Scientist: The target is a GPW/gp25 family protein from Neisseriales, with this sequence: MDHVRQSIRKILTTPIGSRVMRRDFGSLIPDLIDQPMNGRTRMLLMSASVMAIARWETRVSLTGVMVDIDADGRVVADIDLSLRGRADNERITMMLR

The starting antibody Fv, numbered sequentially along each chain, is: VH: EVQLVESGGGLVKPGGSLKLSCTASGFTYDDYYMSWVRQTPEKRLEWVAFISRFGERIYYPDTVKGRFTISRDNAENTLYLQMSSLKSEDTAIYYCARSYQRAFDYWGLGTTLTVSS VL: DIQMTQSPSSLSASLGGRVTITCKASQDIYDNLAWYQHKPGKGPRLLIHYADTLAPGIPSRFSGSGSGRDYSFSISNLEPEDVATYYCLQHYRYYSFGAGTKLELK

Backbone model:
């Protein structure tokens, strides 16, 4: 689980095109995260998270992703997933900003 | 149908303590951030506590910080507000509120706290 | 702390009419503003979120607009059930409500 959590953080925080040897790796989240946090931006963050994790972290099946802003204004991804070949769901909370 | 039902209000002397409860039904409780919001006798609305889905992030305004504790029991679909060191300015109707896109989309009917000497 | 100044504190209007309520924030809140209707004995009801987006099930005679610090809420075609107190809420940084506007029909 610690390796999966670390992998997901890398996927979500790496701008697409920023790696010399793997330019398609990462997500659109770094491009979106500094924009004003309205309903449209939140939906884009959720979509970007789902697409990037599904593409780059193949050891898991996503059962849910929620991106929201808490009262302090922190942008948080709550990720529900299962490891391949296991019945139990796991939940990961990750600070994006 | 979404329902939020508060209970536990009453009359308390200054310096006293009281615990409010809110039972949730009609939705997947674990998927939502929750808050307590109060309406003062002057009809002002004031936010008093926030809790994330699993209690890992909790926030309070300065007016209640250190005196109020929000908690949740996801197995029982219940939200709590433990209040201590109560003051007369804490007199209000206390609402349990569900978060939706950073606003509060469902509220209970409220439970009344009166702090009076 | 972000302060919300809501005006007017009360107003009176005729059936079928139109009213407008305003909220001004002490700083930019980037459309993080909601409008609520509150009737005695009930919990508040979300009407509009993100300044201009109707909540599910809310009639289109309710509307919101604004940006930056300055936001407006309007009810057109006033009906008897619109008698209530209305509040704005900023949700950009923590939560702050306006003082409320009591709407009565003539």

Colleague: All the structures and outcomes here are computed predictions, and none has been checked by experiment.

Scientist: Heavy-chain R53 forms salt bridges with target D78 and D80, and light-chain Y30 rests on target P36. Is the heavy-chain R53E + light-chain Y30M variant predicted to bind more strongly than our reference, the starting design?

Colleague: No, it is predicted to be weaker, and it has no reliable pose. Glutamate probably repels those aspartates, though the two replacements can't be separated here.

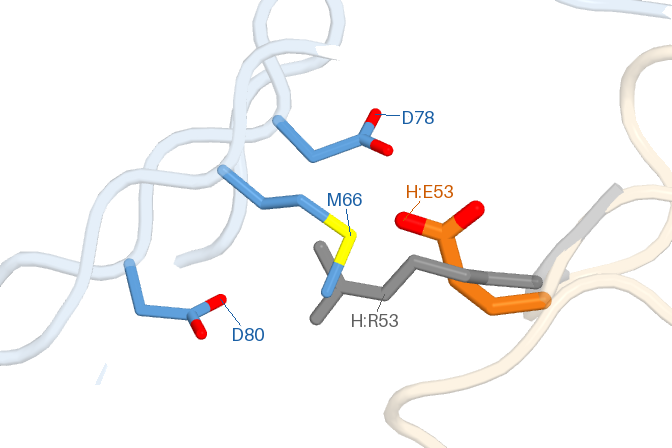
Heavy-chain R53E is laid onto the earlier pose near target M66, D78 and D80, with the old side chain gray, the new one orange and target residues blue. Throughout, dashed lines are the polar contacts of just the one model drawn; the text follows the consensus of the predictions, so the two can differ.

Scientist: Heavy-chain Y59 lies against target D70, A71 and D72, hydrogen bonding to D70. If Y59E were built, would it beat the reference?

Colleague: Probably not; it is expected to fall short. Its pose is uncertain, but swapping a ring for a negative charge beside two aspartates looks unfavorable.

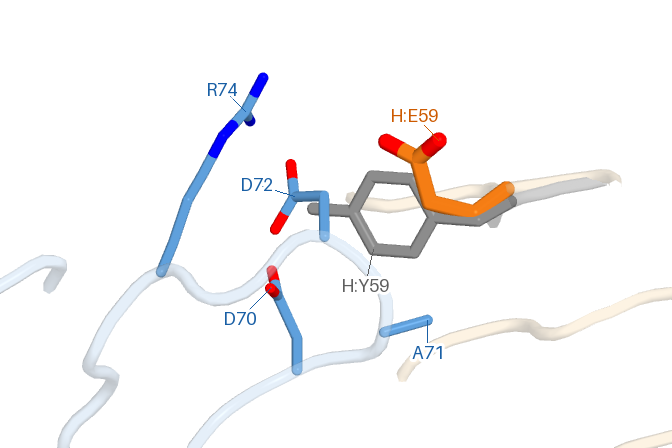
Heavy-chain Y59E is shown with target D70, A71, D72 and R74.

Scientist: Would light-chain Y30Q, which removes the ring touching target P36, disrupt binding?

Colleague: No, it enhances predicted binding and becomes the reference. The glutamine makes no lasting contact, but the heavy chain's bonds shift: Y33 hydrogen bonds to target D70 instead of D78, Y59 gains a bond to target D72, and E56 loses one to target T93. Heavy-chain D31 also no longer sits near the like-charged target D80. The benefit may therefore be indirect.

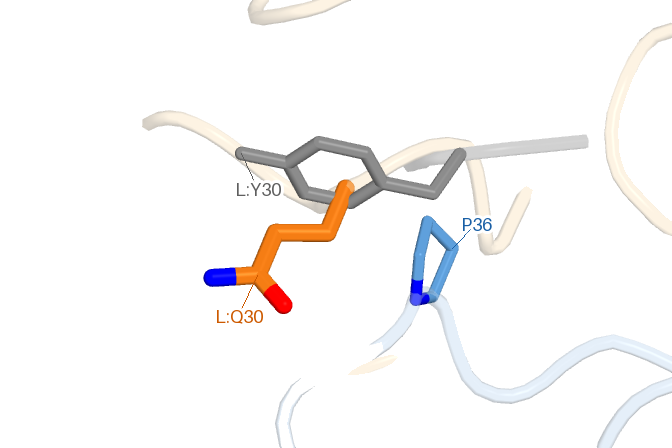
Light-chain Y30Q is shown with target P36.

Scientist: Heavy-chain Q101 now touches target G39. Can you tell me whether Q101F improves or worsens binding?

Colleague: It improves modelled binding, so it is carried forward. The phenylalanine nestles against target M37, N38, R42, V67, D68 and I69, and its backbone hydrogen bonds to D68. Heavy-chain D31 also reaches target M66. The ring probably fills a partly hydrophobic site that glutamine leaves unused.

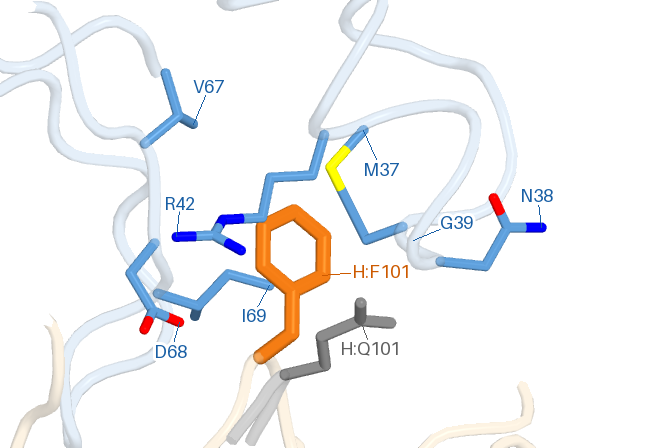
Heavy-chain Q101F is shown with target M37, N38, G39, R42, V67, D68 and I69.

Scientist: Light-chain Y50 leans on target P36 in this reference. Say whether Y50S raises binding.

Colleague: It doesn't; predicted binding falls. Serine hydrogen bonds to the backbone of target G39, and the light chain gains polar contacts with target D72. However, heavy-chain Y33 and Y59 lose their hydrogen bonds to target D70 and R74, respectively. The gains apparently can't offset those losses and the missing ring.

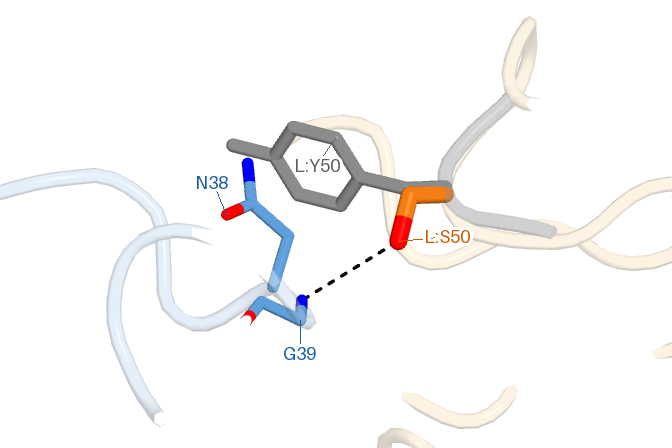
Light-chain Y50S is shown with target N38 and G39, the old binder laid onto the new pose.

Scientist: Heavy-chain D30 has no stable contact, while D31 touches target M66. Does D30S + D31S strengthen the binder's hold?

Colleague: No, the computed hold is weaker. S30 still makes no lasting contact, and S31 only grazes target R42 and M66. Looser packing on M66 may contribute, but neither replacement is tested alone.

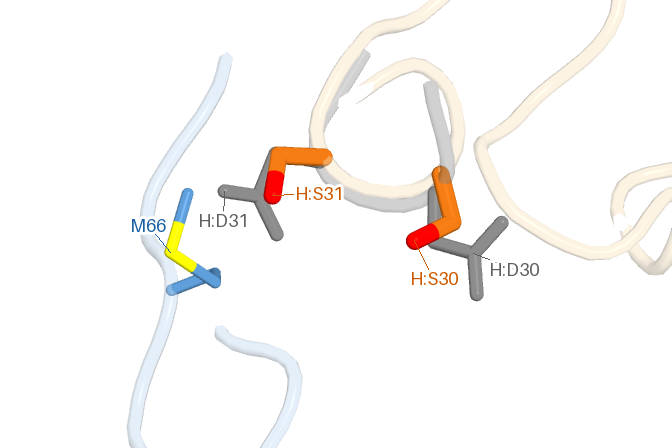
Heavy-chain D30S + D31S is shown with target M66.

Scientist: Heavy-chain R102 sits against target I69. Is the R102K variant a stronger binder than the reference?

Colleague: No, they are predicted to be equivalent, so the reference stays. Lysine also touches I69, suggesting that either long, positive side chain serves.

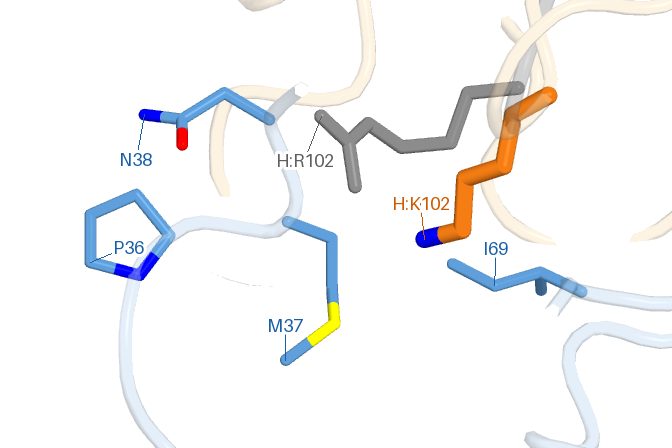
Heavy-chain R102K is shown with target P36, M37, N38 and I69.

Scientist: Heavy-chain R53 now contacts target M66 and forms a salt bridge with target D78. Assuming R53E were built on its own, would it beat the reference?

Colleague: Probably not; it is predicted to fall far short. No dependable pose emerges, but the likely cause is that attraction to D78 turns into repulsion.

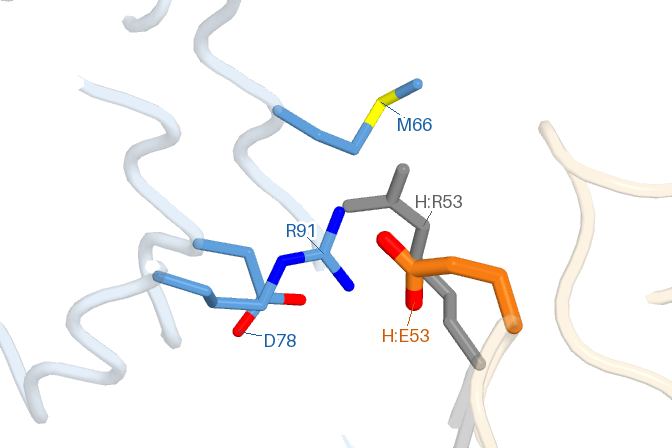
Heavy-chain R53E is shown with target M66, D78 and R91.

Scientist: Heavy-chain Y33 lies along target D68, I69 and D70 and hydrogen bonds to D70. Would Y33W disrupt binding?

Colleague: Yes, modelled binding is severely disrupted. Tryptophan reaches target V76 and hydrogen bonds to D68, but gives up I69 and the bond to D70. Heavy-chain Y59 also loses its contacts with target D72 and R74. The larger ring may unsettle the network around D70.

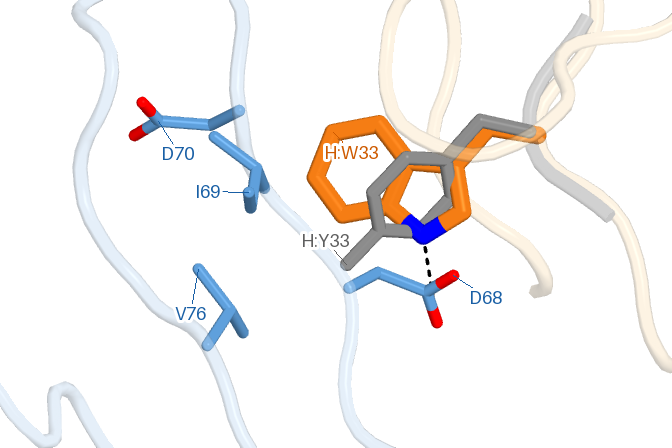
Heavy-chain Y33W is shown with target D68, I69, D70 and V76.

Scientist: Heavy-chain Y100 only brushes target G39, R42 and D68, and heavy-chain R102 touches target I69. Does Y100Q + R102K improve or worsen binding?

Colleague: It improves predicted binding, and both replacements join the reference. Q100 packs against target R42 and hydrogen bonds to it, K102 has no persistent contact, and light-chain Y50 gains packing on target M37. Since R102K alone looks neutral, the glutamine probably drives the gain, its amide being a good partner for arginine. Whether it needs the lysine is unknown.

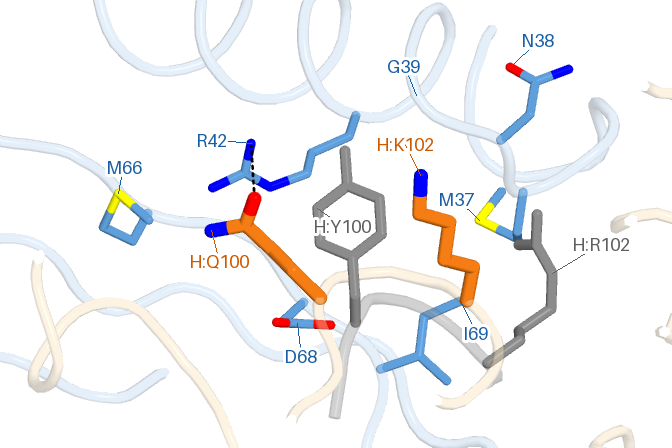
Heavy-chain Y100Q + R102K is shown with target M37, G39, R42, D68 and I69.

Scientist: Heavy-chain Y33 and Y59 both hydrogen bond to target D70, and Y59 also bonds to target R74. Say whether Y33W + Y59F raises binding.

Colleague: It doesn't; it sharply lowers predicted binding. Both rings still touch D70, but those hydrogen bonds vanish, as does the one from heavy-chain F101 to target D68. New bonds elsewhere don't seem to compensate. Y33W is already damaging alone, so the share due to Y59F is unclear.

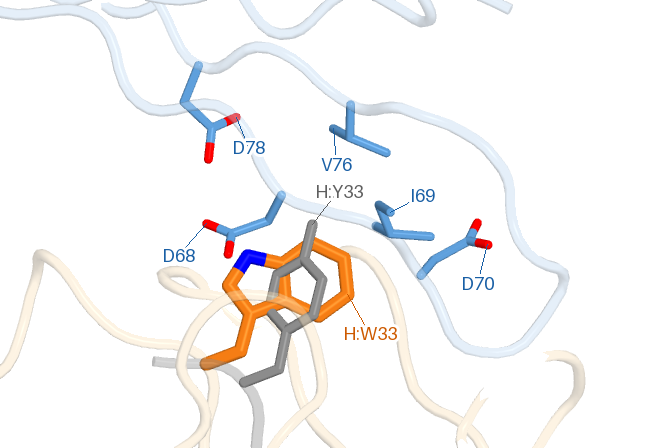
Heavy-chain Y33W is shown with target D68, I69, D70, V76 and D78.

Scientist: Light-chain Y94 covers target A71 and D72 and shares a backbone hydrogen bond with A71. Does Y94R strengthen the hold on the target?

Colleague: No, binding is expected to weaken. Arginine keeps those contacts and adds a salt bridge to D72. Yet heavy-chain Y33 loses its hydrogen bond to target D70, and heavy-chain R57 and Q100 stop packing on target D70 and R42, respectively. The new charge pair may come at the expense of the heavy chain's fit.

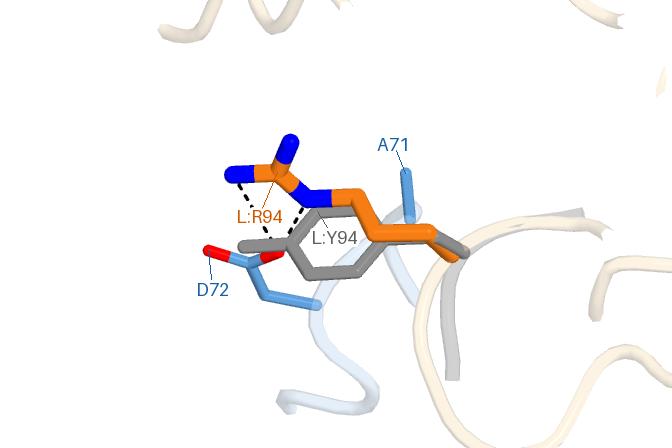
Light-chain Y94R is shown with target A71 and D72.

Scientist: Heavy-chain F54 rests on target R91, and heavy-chain S99 hardly reaches target D68. Is the F54W + S99T variant a stronger binder than the reference?

Colleague: No, it is modelled as equivalent and isn't kept. Tryptophan still rests on R91 and threonine still skims D68, while heavy-chain F101 loses touch with target V67. The added bulk seems to find nothing new.

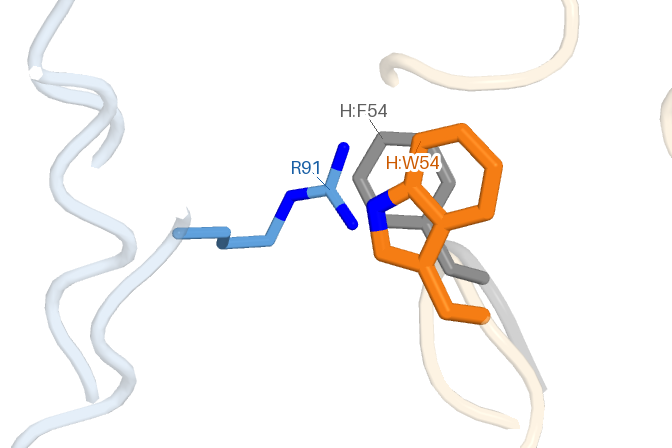
Heavy-chain F54W is shown with target R91.

Scientist: Heavy-chain D31 contacts target M66, and light-chain Y94 contacts target A71 and D72. If heavy-chain D31S + light-chain Y94R were built, would it outdo the reference?

Colleague: Probably not; its predicted binding falls short. Serine scarcely meets M66, and arginine pairs with D72 while the bond from heavy-chain Y33 to target D70 disappears again. Y94R could account for the decline by itself.

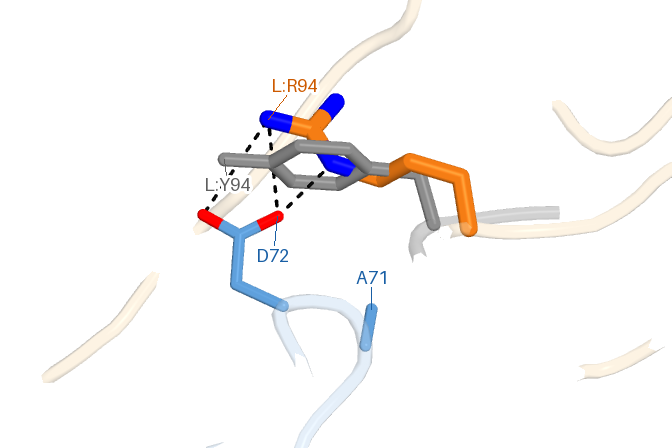
Light-chain Y94R is drawn beside target A71 and D72.

Scientist: Heavy-chain Y33F keeps the ring that lies along target D68, I69 and D70 but removes its hydroxyl. Would that disrupt binding?

Colleague: Yes, predicted binding drops steeply. Phenylalanine still touches D68 and I69 but loses both the packing and the hydrogen bond with D70. Tryptophan loses that bond too, which suggests this position needs a precisely placed hydroxyl.

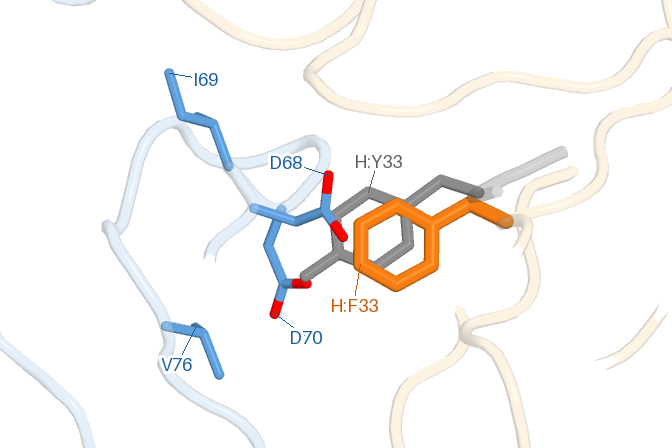
Heavy-chain Y33F is shown with target D68, I69, D70 and V76.

Scientist: Heavy-chain D30 still has no stable partner, while light-chain Y94 sits on target A71 and D72. Can you tell me whether heavy-chain D30S + light-chain Y94R improves or worsens binding?

Colleague: It worsens computed binding. Serine finds no partner either. Arginine forms its salt bridge with D72, but target D70 loses its hydrogen bond from heavy-chain Y33 and its packing with heavy-chain R57, much as with Y94R alone.

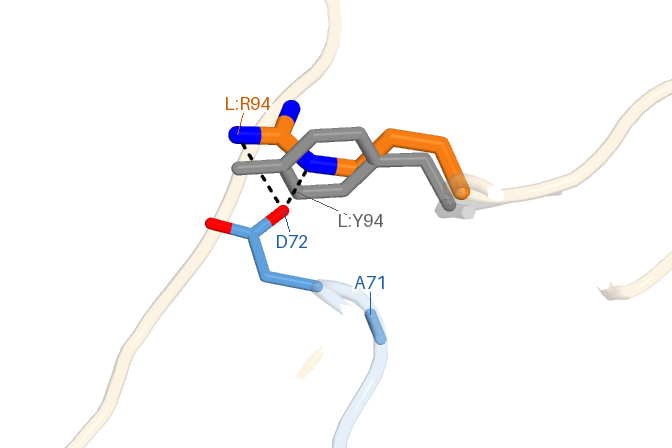
Light-chain Y94R appears next to target A71 and D72.

Scientist: Light-chain I29 makes no lasting target contact. Say whether light-chain I29V + Y94R, again replacing the ring on target A71 and D72, raises binding.

Colleague: It doesn't; predicted binding is lower. Valine doesn't engage the target, and arginine forms the salt bridge to D72 without packing against it. Light-chain Y50 loses its packing on target M37. As in every Y94R variant, heavy-chain Y33 loses its bond to target D70, a plausible common cause.

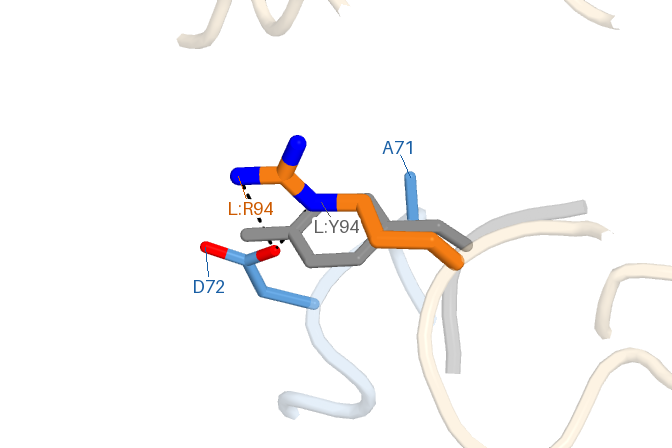
Light-chain Y94R is seen alongside target A71 and D72.

Scientist: Which design comes out best overall?

Colleague: The one carrying light-chain Y30Q and heavy-chain Y100Q + Q101F + R102K. It is predicted to bind far better than the start, with moderate confidence in its interface. Its sequence is: VH: EVQLVESGGGLVKPGGSLKLSCTASGFTYDDYYMSWVRQTPEKRLEWVAFISRFGERIYYPDTVKGRFTISRDNAENTLYLQMSSLKSEDTAIYYCARSQFKAFDYWGLGTTLTVSS VL: DIQMTQSPSSLSASLGGRVTITCKASQDIQDNLAWYQHKPGKGPRLLIHYADTLAPGIPSRFSGSGSGRDYSFSISNLEPEDVATYYCLQHYRYYSFGAGTKLELK

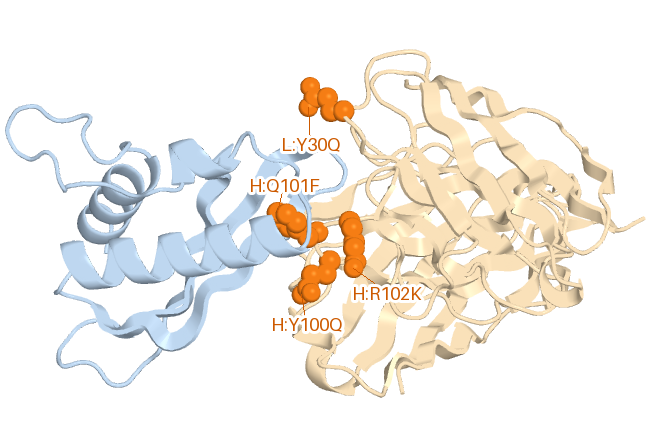
The whole final complex shows the target in pale blue and the binder in pale orange, with side chains that differ from the start as orange spheres.

Scientist: So what does this target want from a binder?

Colleague: The predictions favor aromatic packing and well-placed hydrogen bonds along target M66 through D72. Target D70 is central, receiving hydrogen bonds from heavy-chain Y33 and Y59 and a salt bridge from heavy-chain R57. They also favor phenylalanine at heavy-chain 101, between target M37 and I69, and probably glutamine at heavy-chain 100 to meet target R42. Heavy-chain R53 supplies a positive charge facing target D78.

On the light chain, they favor tyrosines at 50 and 94, against target M37 and N38 and target A71 and D72, respectively, and glutamine over tyrosine at 30. Heavy-chain 102 accepts arginine or lysine, and heavy-chain F54W + S99T is tolerated.

The predictions argue against glutamate at heavy-chain 53 or 59, other rings in place of heavy-chain Y33, and serine at light-chain 50 or at heavy-chain 30 and 31 together. They also disfavor a new contact, even a salt bridge like that of light-chain Y94R, when it costs the hydrogen bond between heavy-chain Y33 and target D70.